# Fitting a minibinder to an SCP2 domain

How can a small protein grip a surface where exposed hydrophobic side chains lie beside charged and polar groups? It must bury the greasy parts without crowding them, while offering partners to the polar groups it shields from water. That is the problem posed by this largely helical site on an SCP2 domain-containing protein from an Acidimicrobiaceae bacterium.

Target sequence: MVDFWSEEWFAAVNSSADVLPSIDGLSFSFDVEVSESANGKVRAHGQVTDGRLSAFTAGKFVPEVKGEKADVSFVGKAKRLMPIITGEQPALVAYMLGELKVEGEYQLVVDELVNRGDAVAFETFRADVASATSV

Starting binder sequence: SIEELERRLKAMGIHVSPGIDAKYLLKKAKEALETAKERLKNAEDEDKDAAKKQVEELEEKVKLLKEYIKAREAAENQ

In silico complex, binder last:
Amino acid sequence: MVDFWSEEWFAAVNSSADVLPSIDGLSFSFDVEVSESANGKVRAHGQVTDGRLSAFTAGKFVPEVKGEKADVSFVGKAKRLMPIITGEQPALVAYMLGELKVEGEYQLVVDELVNRGDAVAFETFRADVASATSV
Amino acid sequence: SIEELERRLKAMGIHVSPGIDAKYLLKKAKEALETAKERLKNAEDEDKDAAKKQVEELEEKVKLLKEYIKAREAAENQ
Repeated sequence: MVDFWSEEWFAAVNSSADVLPSIDGLSFSFDVEVSESANGKVRAHGQVTDGRLSAFTAGKFVPEVKGEKADVSFVGKAKRLMPIITGEQPALVAYMLGELKVEGEYQLVVDELVNRGDAVAFETFRADVASATSV
Repeated sequence: SIEELERRLKAMGIHVSPGIDAKYLLKKAKEALETAKERLKNAEDEDKDAAKKQVEELEEKVKLLKEYIKAREAAENQ
């Protein structure tokens, strides 16, 4: 187990993504903003390419073209996002509670979560991340 | 109208589209409502007002999703 938001944790999340299915055309950049963490407001960013997560790492999203934003933004408080990471709170339930906010091209994510949320590969990914994460 | 229901759901942070499994989404909203009710039941005095408001918001989300599903089914039967 590795500490949440550490370099080792980001590496573990990226490695866990190998179980995800290929989904042709589901490609987008994203960022994450976590507020009220032990370190205040922290950020990460990454890429989904054909349904598979890669390049997930700490820091602000850095666009190739000045002024561009990540395609999708995930926003929430550390207290409310951690149960999602550990598997105690289903992501879509957290979304309904207003605890996980999805902004930008939200259709790319919300439709996939709603239409495929119980798929075994996504459950395996979530379980692998949860088992790697030290709270 | 379907568009009005979509706007009201979006104002509450919930996005729907023609391709979405709205019944599955409603199921998850009902699960969230039960979570919010449990939190209200267990809330300490300083948290009760916020917990009650969250229940009320989820009751409205569930209501709007039910109306959205009915409106979509009615439109498909024309």

Every structure and effect described here comes from comparing computer predictions, and none is measured. The binder has 78 residues, and every residue mentioned with a higher number belongs to the target.

At the start, the binder's second and third helices meet the target's Leu92, Val93, Met96 and Leu97, while a binder loop runs past Tyr95, Tyr106, Asp111 and Asn115. Each variant is made from the running best, initially the starting design.

## The helices around Met96 and Leu97

A32F changes an alanine in the second helix that rests against the target's Met96 and Leu97. Predicted binding by this variant falls far behind that of the running best. No reliable bound arrangement emerges, so there are no new contacts to read. A phenyl ring probably cannot fit where a methyl group sat, and the change is dropped.

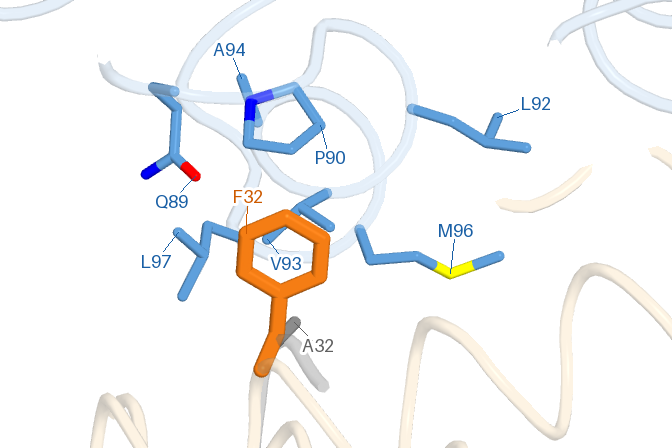
A32F is laid onto the earlier design's pose near Val93, Met96 and Leu97, with the old side chain gray, the new one orange and target residues blue. Each close-up shows one of several predicted models, with close polar atoms joined by dashes; the text goes by what most predictions agree on, which may be fewer bonds.

I20T+K28V changes a loop isoleucine touching Val114 and a helical lysine lying across Leu92 and Val93. After these changes, the binder is predicted to hold the target more tightly, and this becomes the running best. Thr20 hydrogen-bonds to Asp111, while Val28 keeps the lysine's partners and adds Met96, although Tyr24 loses a hydrogen bond to Asp118. A hydroxyl suits a carboxylate and valine suits a greasy patch, so either change could be responsible.

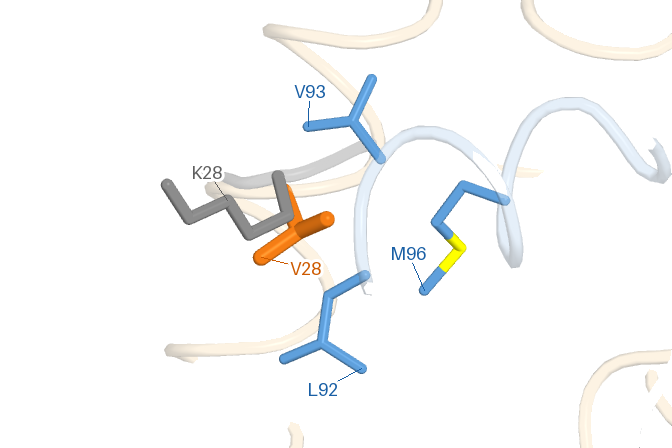
K28V is shown with the target's Leu92, Val93 and Met96.

L58A shortens a third-helix leucine that now contacts Leu97. As a result, predicted affinity increases, and the change is carried forward. Ala58 has no lasting target contact, but Thr35 meets Leu97, Leu65 reaches Met96, and Gln54 trades its hydrogen bond to the Leu97 backbone for one to Glu99. Removing bulk may let the surrounding residues settle better against the target.

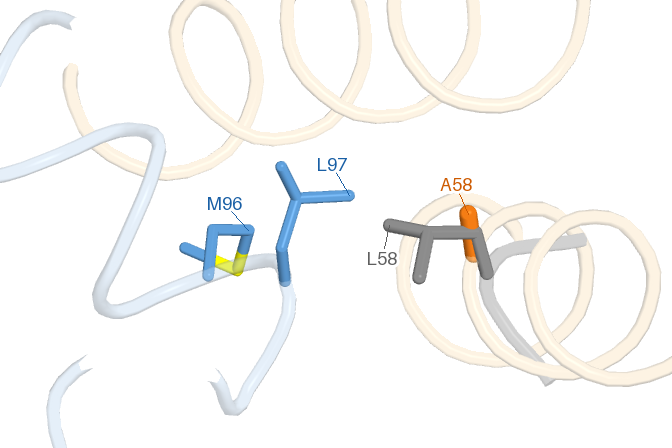
L58A is shown with the target's Met96 and Leu97.

## The loop beside Asn115

G19K adds a side chain to a loop glycine whose backbone hydrogen-bonds to Asn115. Modelled binding resembles that of the running best, so glycine stays. Lys19 keeps the backbone bond and forms a salt bridge with Glu112. Such a pair may gain little if water already solvates both charges well.

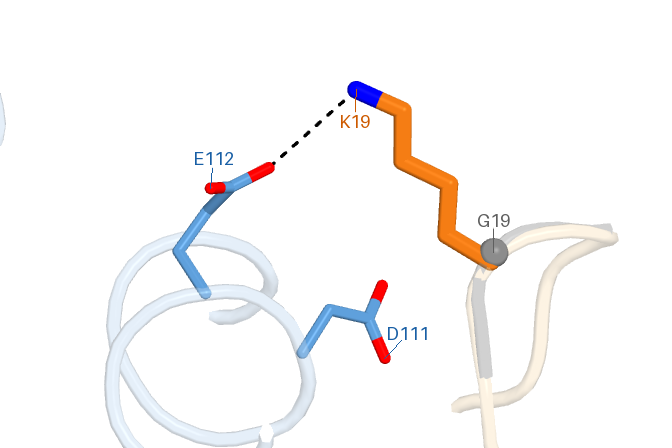
G19K is shown with the target's Asp111 and Glu112.

## Along the hydrophobic patch

E31R+L65P replaces a glutamate that grazes Val93 and the third-helix leucine touching Met96. The binder is then expected to hold on far more loosely, and both changes are discarded. Arg31 lies against Pro90 and Val93, but Pro65 leaves Met96, and the loop loses hydrogen bonds to Tyr95 and Asp111. Proline disrupts helices, making it the likelier cause, though it is not tested alone.

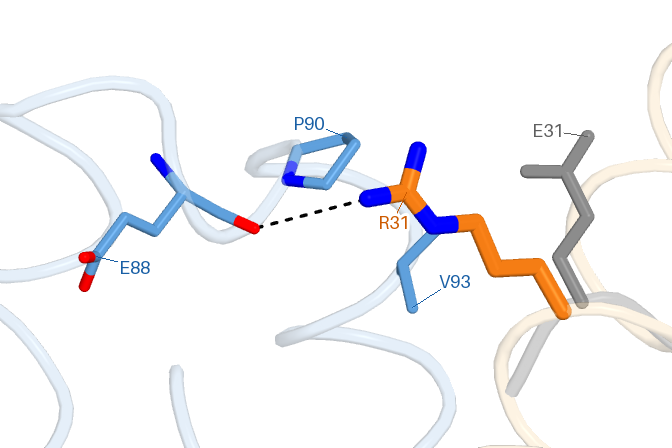
E31R is shown with the target's Glu88, Pro90 and Val93.

A32L+R39N changes the alanine against Met96 and Leu97, along with an arginine that pairs with Glu99, hydrogen-bonds to Gln89 and sits near the like-charged Arg80. Predicted affinity decreases sharply, and the running best stands. The model cannot place this binder with confidence. Crowding at position 32 would fit the phenylalanine result, but removing the salt bridge may also contribute.

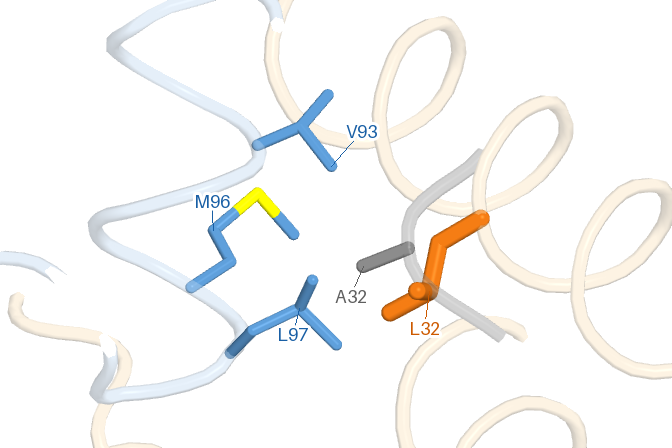
A32L is shown with the target's Val93, Met96 and Leu97.

D21N+Y24L+K52R changes an aspartate that brushes Asn115, a tyrosine against Leu92 and Val114, and a lysine with no stable target contact. Computed binding surpasses that of the running best, and all three are carried forward. Asn21 and Leu24 touch the target only lightly, Arg52 remains uninvolved, and Arg39 loses its bond to Gln89. These contacts do not explain the gain, though shedding negative charge near an acidic surface might help.

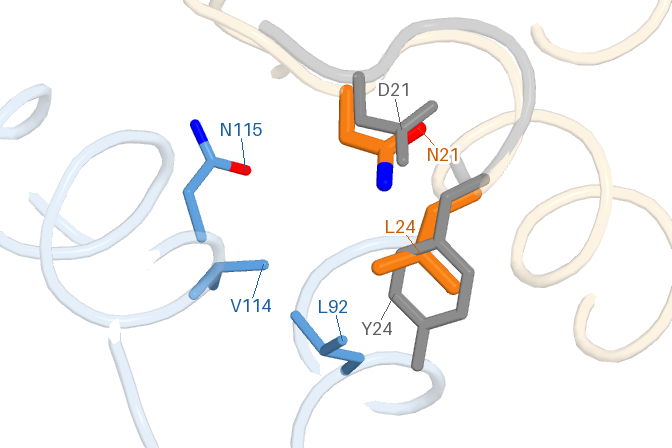
Y24L and D21N are shown with the target's Leu92, Val114 and Asn115.

I14N+A29M+E31M changes a loop isoleucine against Tyr95 and Met96, an alanine against Met96, and the glutamate skimming Val93. Afterwards, the binder is predicted to grip far more loosely, so none is kept. Asn14 hydrogen-bonds to the Tyr95 backbone and Met29 still meets Met96, but Ala32 loses Met96, Thr35 loses Leu97, and Ser17 loses its bond to Asp111. The longer side chain at 29 may wedge the helix away, although this variant cannot separate the three changes.

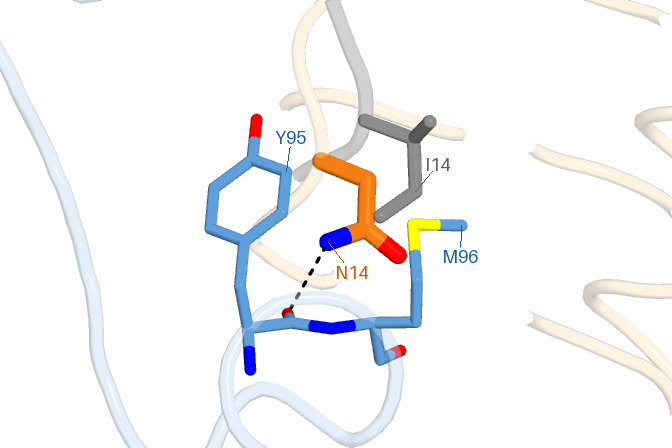
I14N is shown with the target's Tyr95 and Met96.

## The loop and the start of the second helix

S17E+T20D replaces a serine and a threonine that both hydrogen-bond to Asp111. As a result, expected affinity decreases, and both are retained in their old form. Glu17 sits close to the like-charged Asp111, Asp20 has no steady partner, and Gly19 loses its bond to Asn115. Exchanging hydrogen-bond donors for carboxylates probably turns attraction into repulsion.

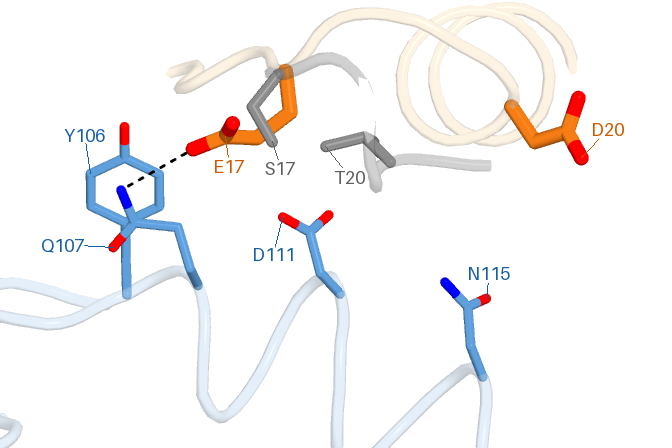
S17E and T20D are shown with the target's Tyr106, Gln107, Asp111 and Asn115.

I14N+E31D again changes the isoleucine against Tyr95 and Met96, and shortens the glutamate at the edge of Val93. Predicted binding is about level with that of the running best, which stays. Asn14 keeps both neighbours and bonds to the Tyr95 backbone, Asp31 remains peripheral, and Val28 loses Met96. Asparagine thus seems tolerable at 14, which shifts suspicion for the earlier large loss toward the methionines, especially Met29.

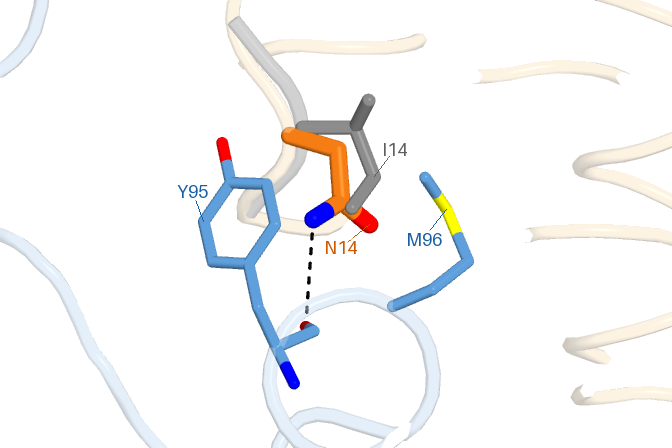
I14N is shown with the target's Tyr95 and Met96.

L24E puts a charge in place of a leucine in light contact with Leu92 and Val114. The modelled binder then holds on more loosely, and leucine stays. Glu24 touches Val114, but the loop bonds from Ser17 to Asp111 and from Gly19 to Asn115 disappear. A carboxylate may sit poorly among hydrophobic neighbours and unsettle the adjoining loop.

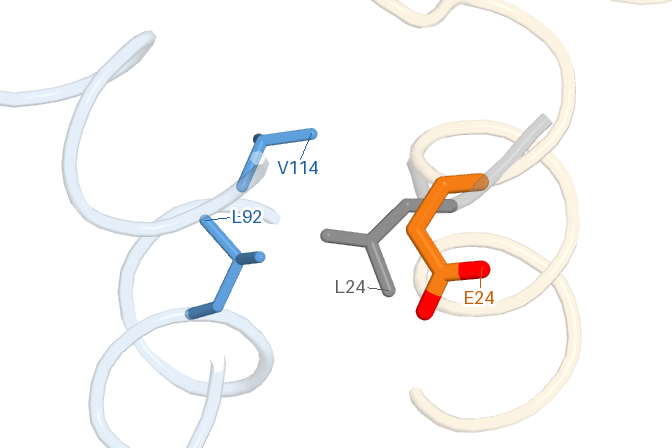
L24E is shown with the target's Leu92 and Val114.

I14V+S17H+A58V changes the isoleucine against Tyr95 and Met96, the serine bonded to Asp111, and the alanine standing clear of the target. Predicted affinity decreases, and the variant is set aside. Val14 retains only Met96, His17 still bonds to Asp111, and Gly19 loses Asn115. Val58 touches Leu97 while Thr35 and Leu65 lose their contacts, undoing much of the rearrangement that followed L58A. Renewed bulk at 58 is therefore a plausible, unproven cause.

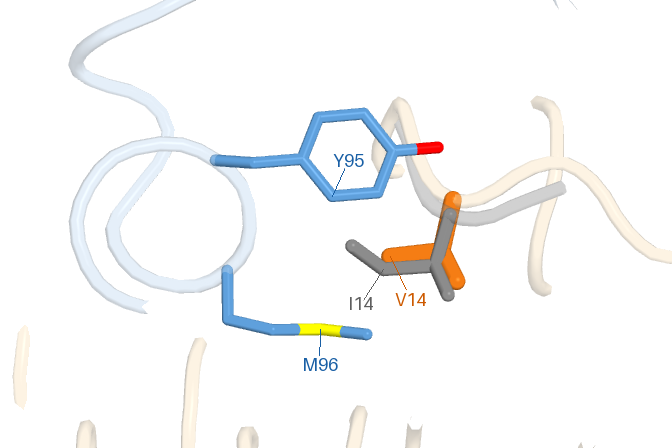
I14V is shown with the target's Tyr95 and Met96.

L24P changes the same leucine at the margin of Leu92 and Val114. Computed binding trails that of the running best, so it is not adopted. Pro24 meets Val114, yet the Ser17 and Gly19 hydrogen bonds vanish, as they do with glutamate. Since such different side chains have the same effect, position 24 may help set the path of the loop.

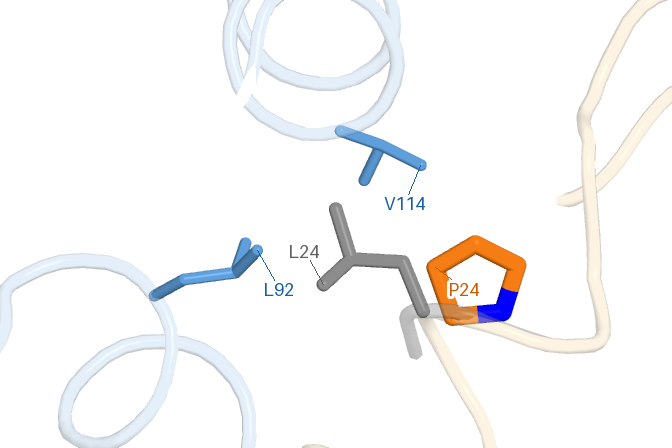
L24P is shown with the target's Leu92 and Val114.

H15I replaces a loop histidine that rests on Tyr106 and hydrogen-bonds through its backbone to Tyr95. After H15I, the predicted hold is looser, and histidine stays. Ile15 preserves both interactions, but Ser17 and Gly19 again lose their bonds. Branching close to the backbone may shift the loop enough to pull these groups from their partners.

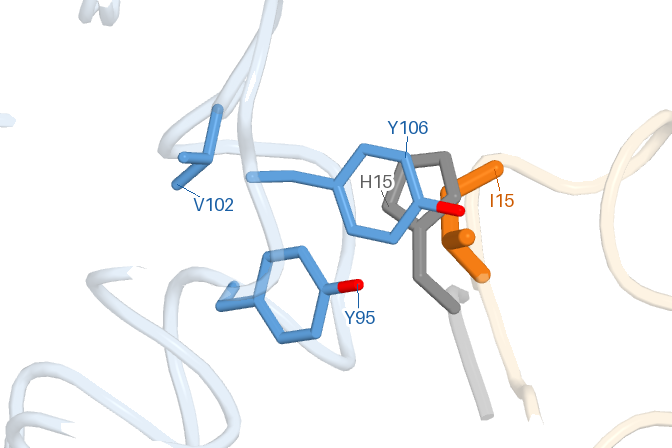
H15I is shown with the target's Tyr95, Val102 and Tyr106.

## The residues surrounding Met96

I14K+A32L changes the isoleucine against Tyr95 and Met96 and the alanine against Met96 and Leu97. Expected affinity decreases steeply, and neither is kept. No trustworthy complex is predicted. Lys14 may contribute, but every variant that enlarges position 32 ends this way, which points to a lack of room.

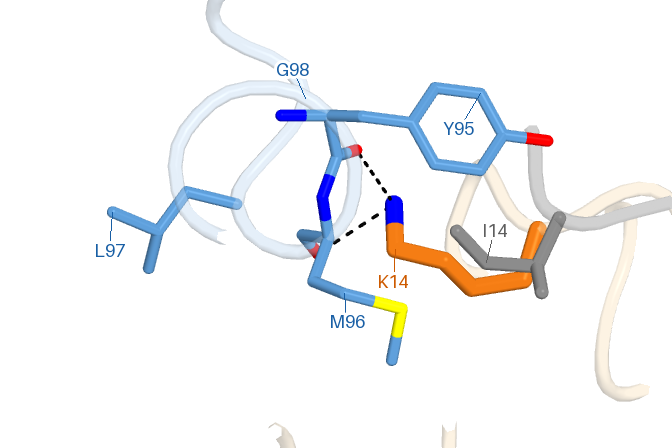
I14K is shown with the target's Tyr95, Met96, Leu97 and Gly98.

T20A+L24F+V28F changes the threonine bonded to Asp111, the leucine brushing Leu92 and Val114, and the valine spanning Leu92, Val93 and Met96. Predicted binding falls short of the running best, which remains. Ala20 cannot form the hydrogen bond, and although Phe24 lies more fully against its neighbours, Phe28 reaches only Leu92. Either the missing hydroxyl or a poorer fit at 28 could account for this.

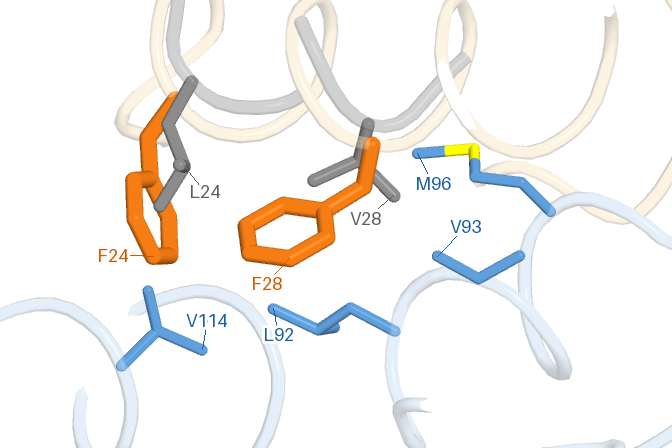
V28F and L24F are shown with the target's Leu92, Val93, Met96 and Val114.

K61E reverses the charge of a third-helix lysine that hydrogen-bonds to the Met96 backbone. The binder is then predicted to hold on more loosely, so lysine stays. Glu61 only grazes Met96, and Leu25, Ala29 and Ala32 all lose contact with it. Glutamate cannot donate to a backbone carbonyl, so the lysine probably acts as an anchor that keeps Met96 seated among these residues.

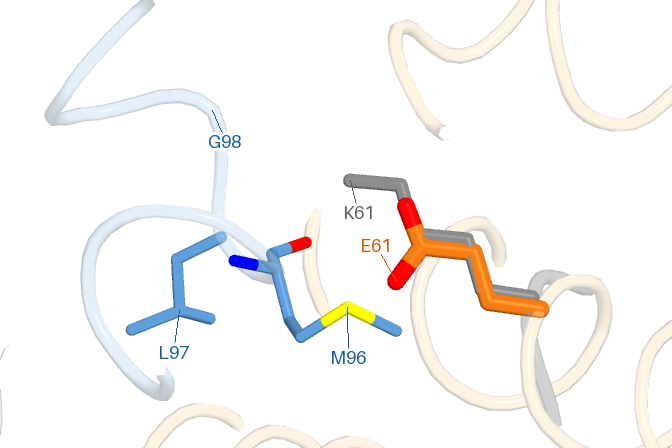
K61E is shown with the target's Met96, Leu97 and Gly98.

## What this target asks of a binder

The best design overall carries I20T+D21N+Y24L+K28V+K52R+L58A. It is predicted to bind far better than the start, with a confidently modelled interface.

Final binder sequence: SIEELERRLKAMGIHVSPGTNAKLLLKVAKEALETAKERLKNAEDEDKDAARKQVEEAEEKVKLLKEYIKAREAAENQ

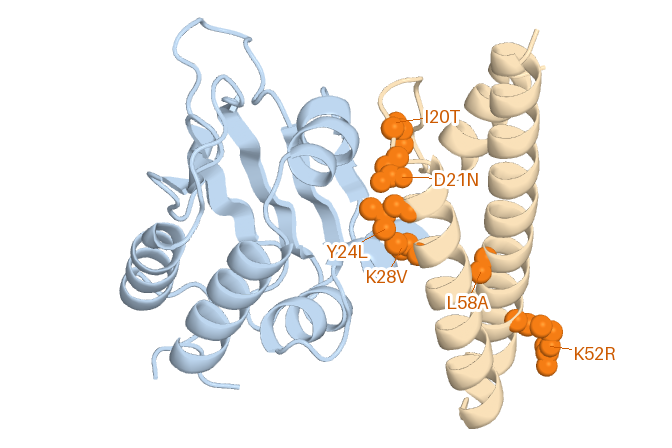
The final complex shows the target in pale blue, the binder in pale orange and the side chains that differ from the start as orange spheres.

The predictions favor a close hydrophobic fit around the target's Met96 and Leu97, with Val28 extending across Leu92 and Val93. Ile14, Leu25, Thr35 and Leu65 complete this surface, while positions 32 and 58, and probably 29, do best with alanine. Lys61 supplies a donor to the Met96 backbone. Arg39 and Gln54 engage Glu99, though neither is tested alone.

Along the loop, they favor hydroxyls at 17 and 20 facing Asp111, histidine at 15 against Tyr106, and an undisturbed backbone bonding to Tyr95 and Asn115, apparently helped by leucine at 24. Positions 14 and 19 seem to allow some variation.

The predictions argue against bulk at 32, acidic residues facing Asp111 or at 24 and 61, and proline at 24 or, probably, 65. A new contact seems worth adding only if the packing around Met96 and the loop's hydrogen bonds survive it.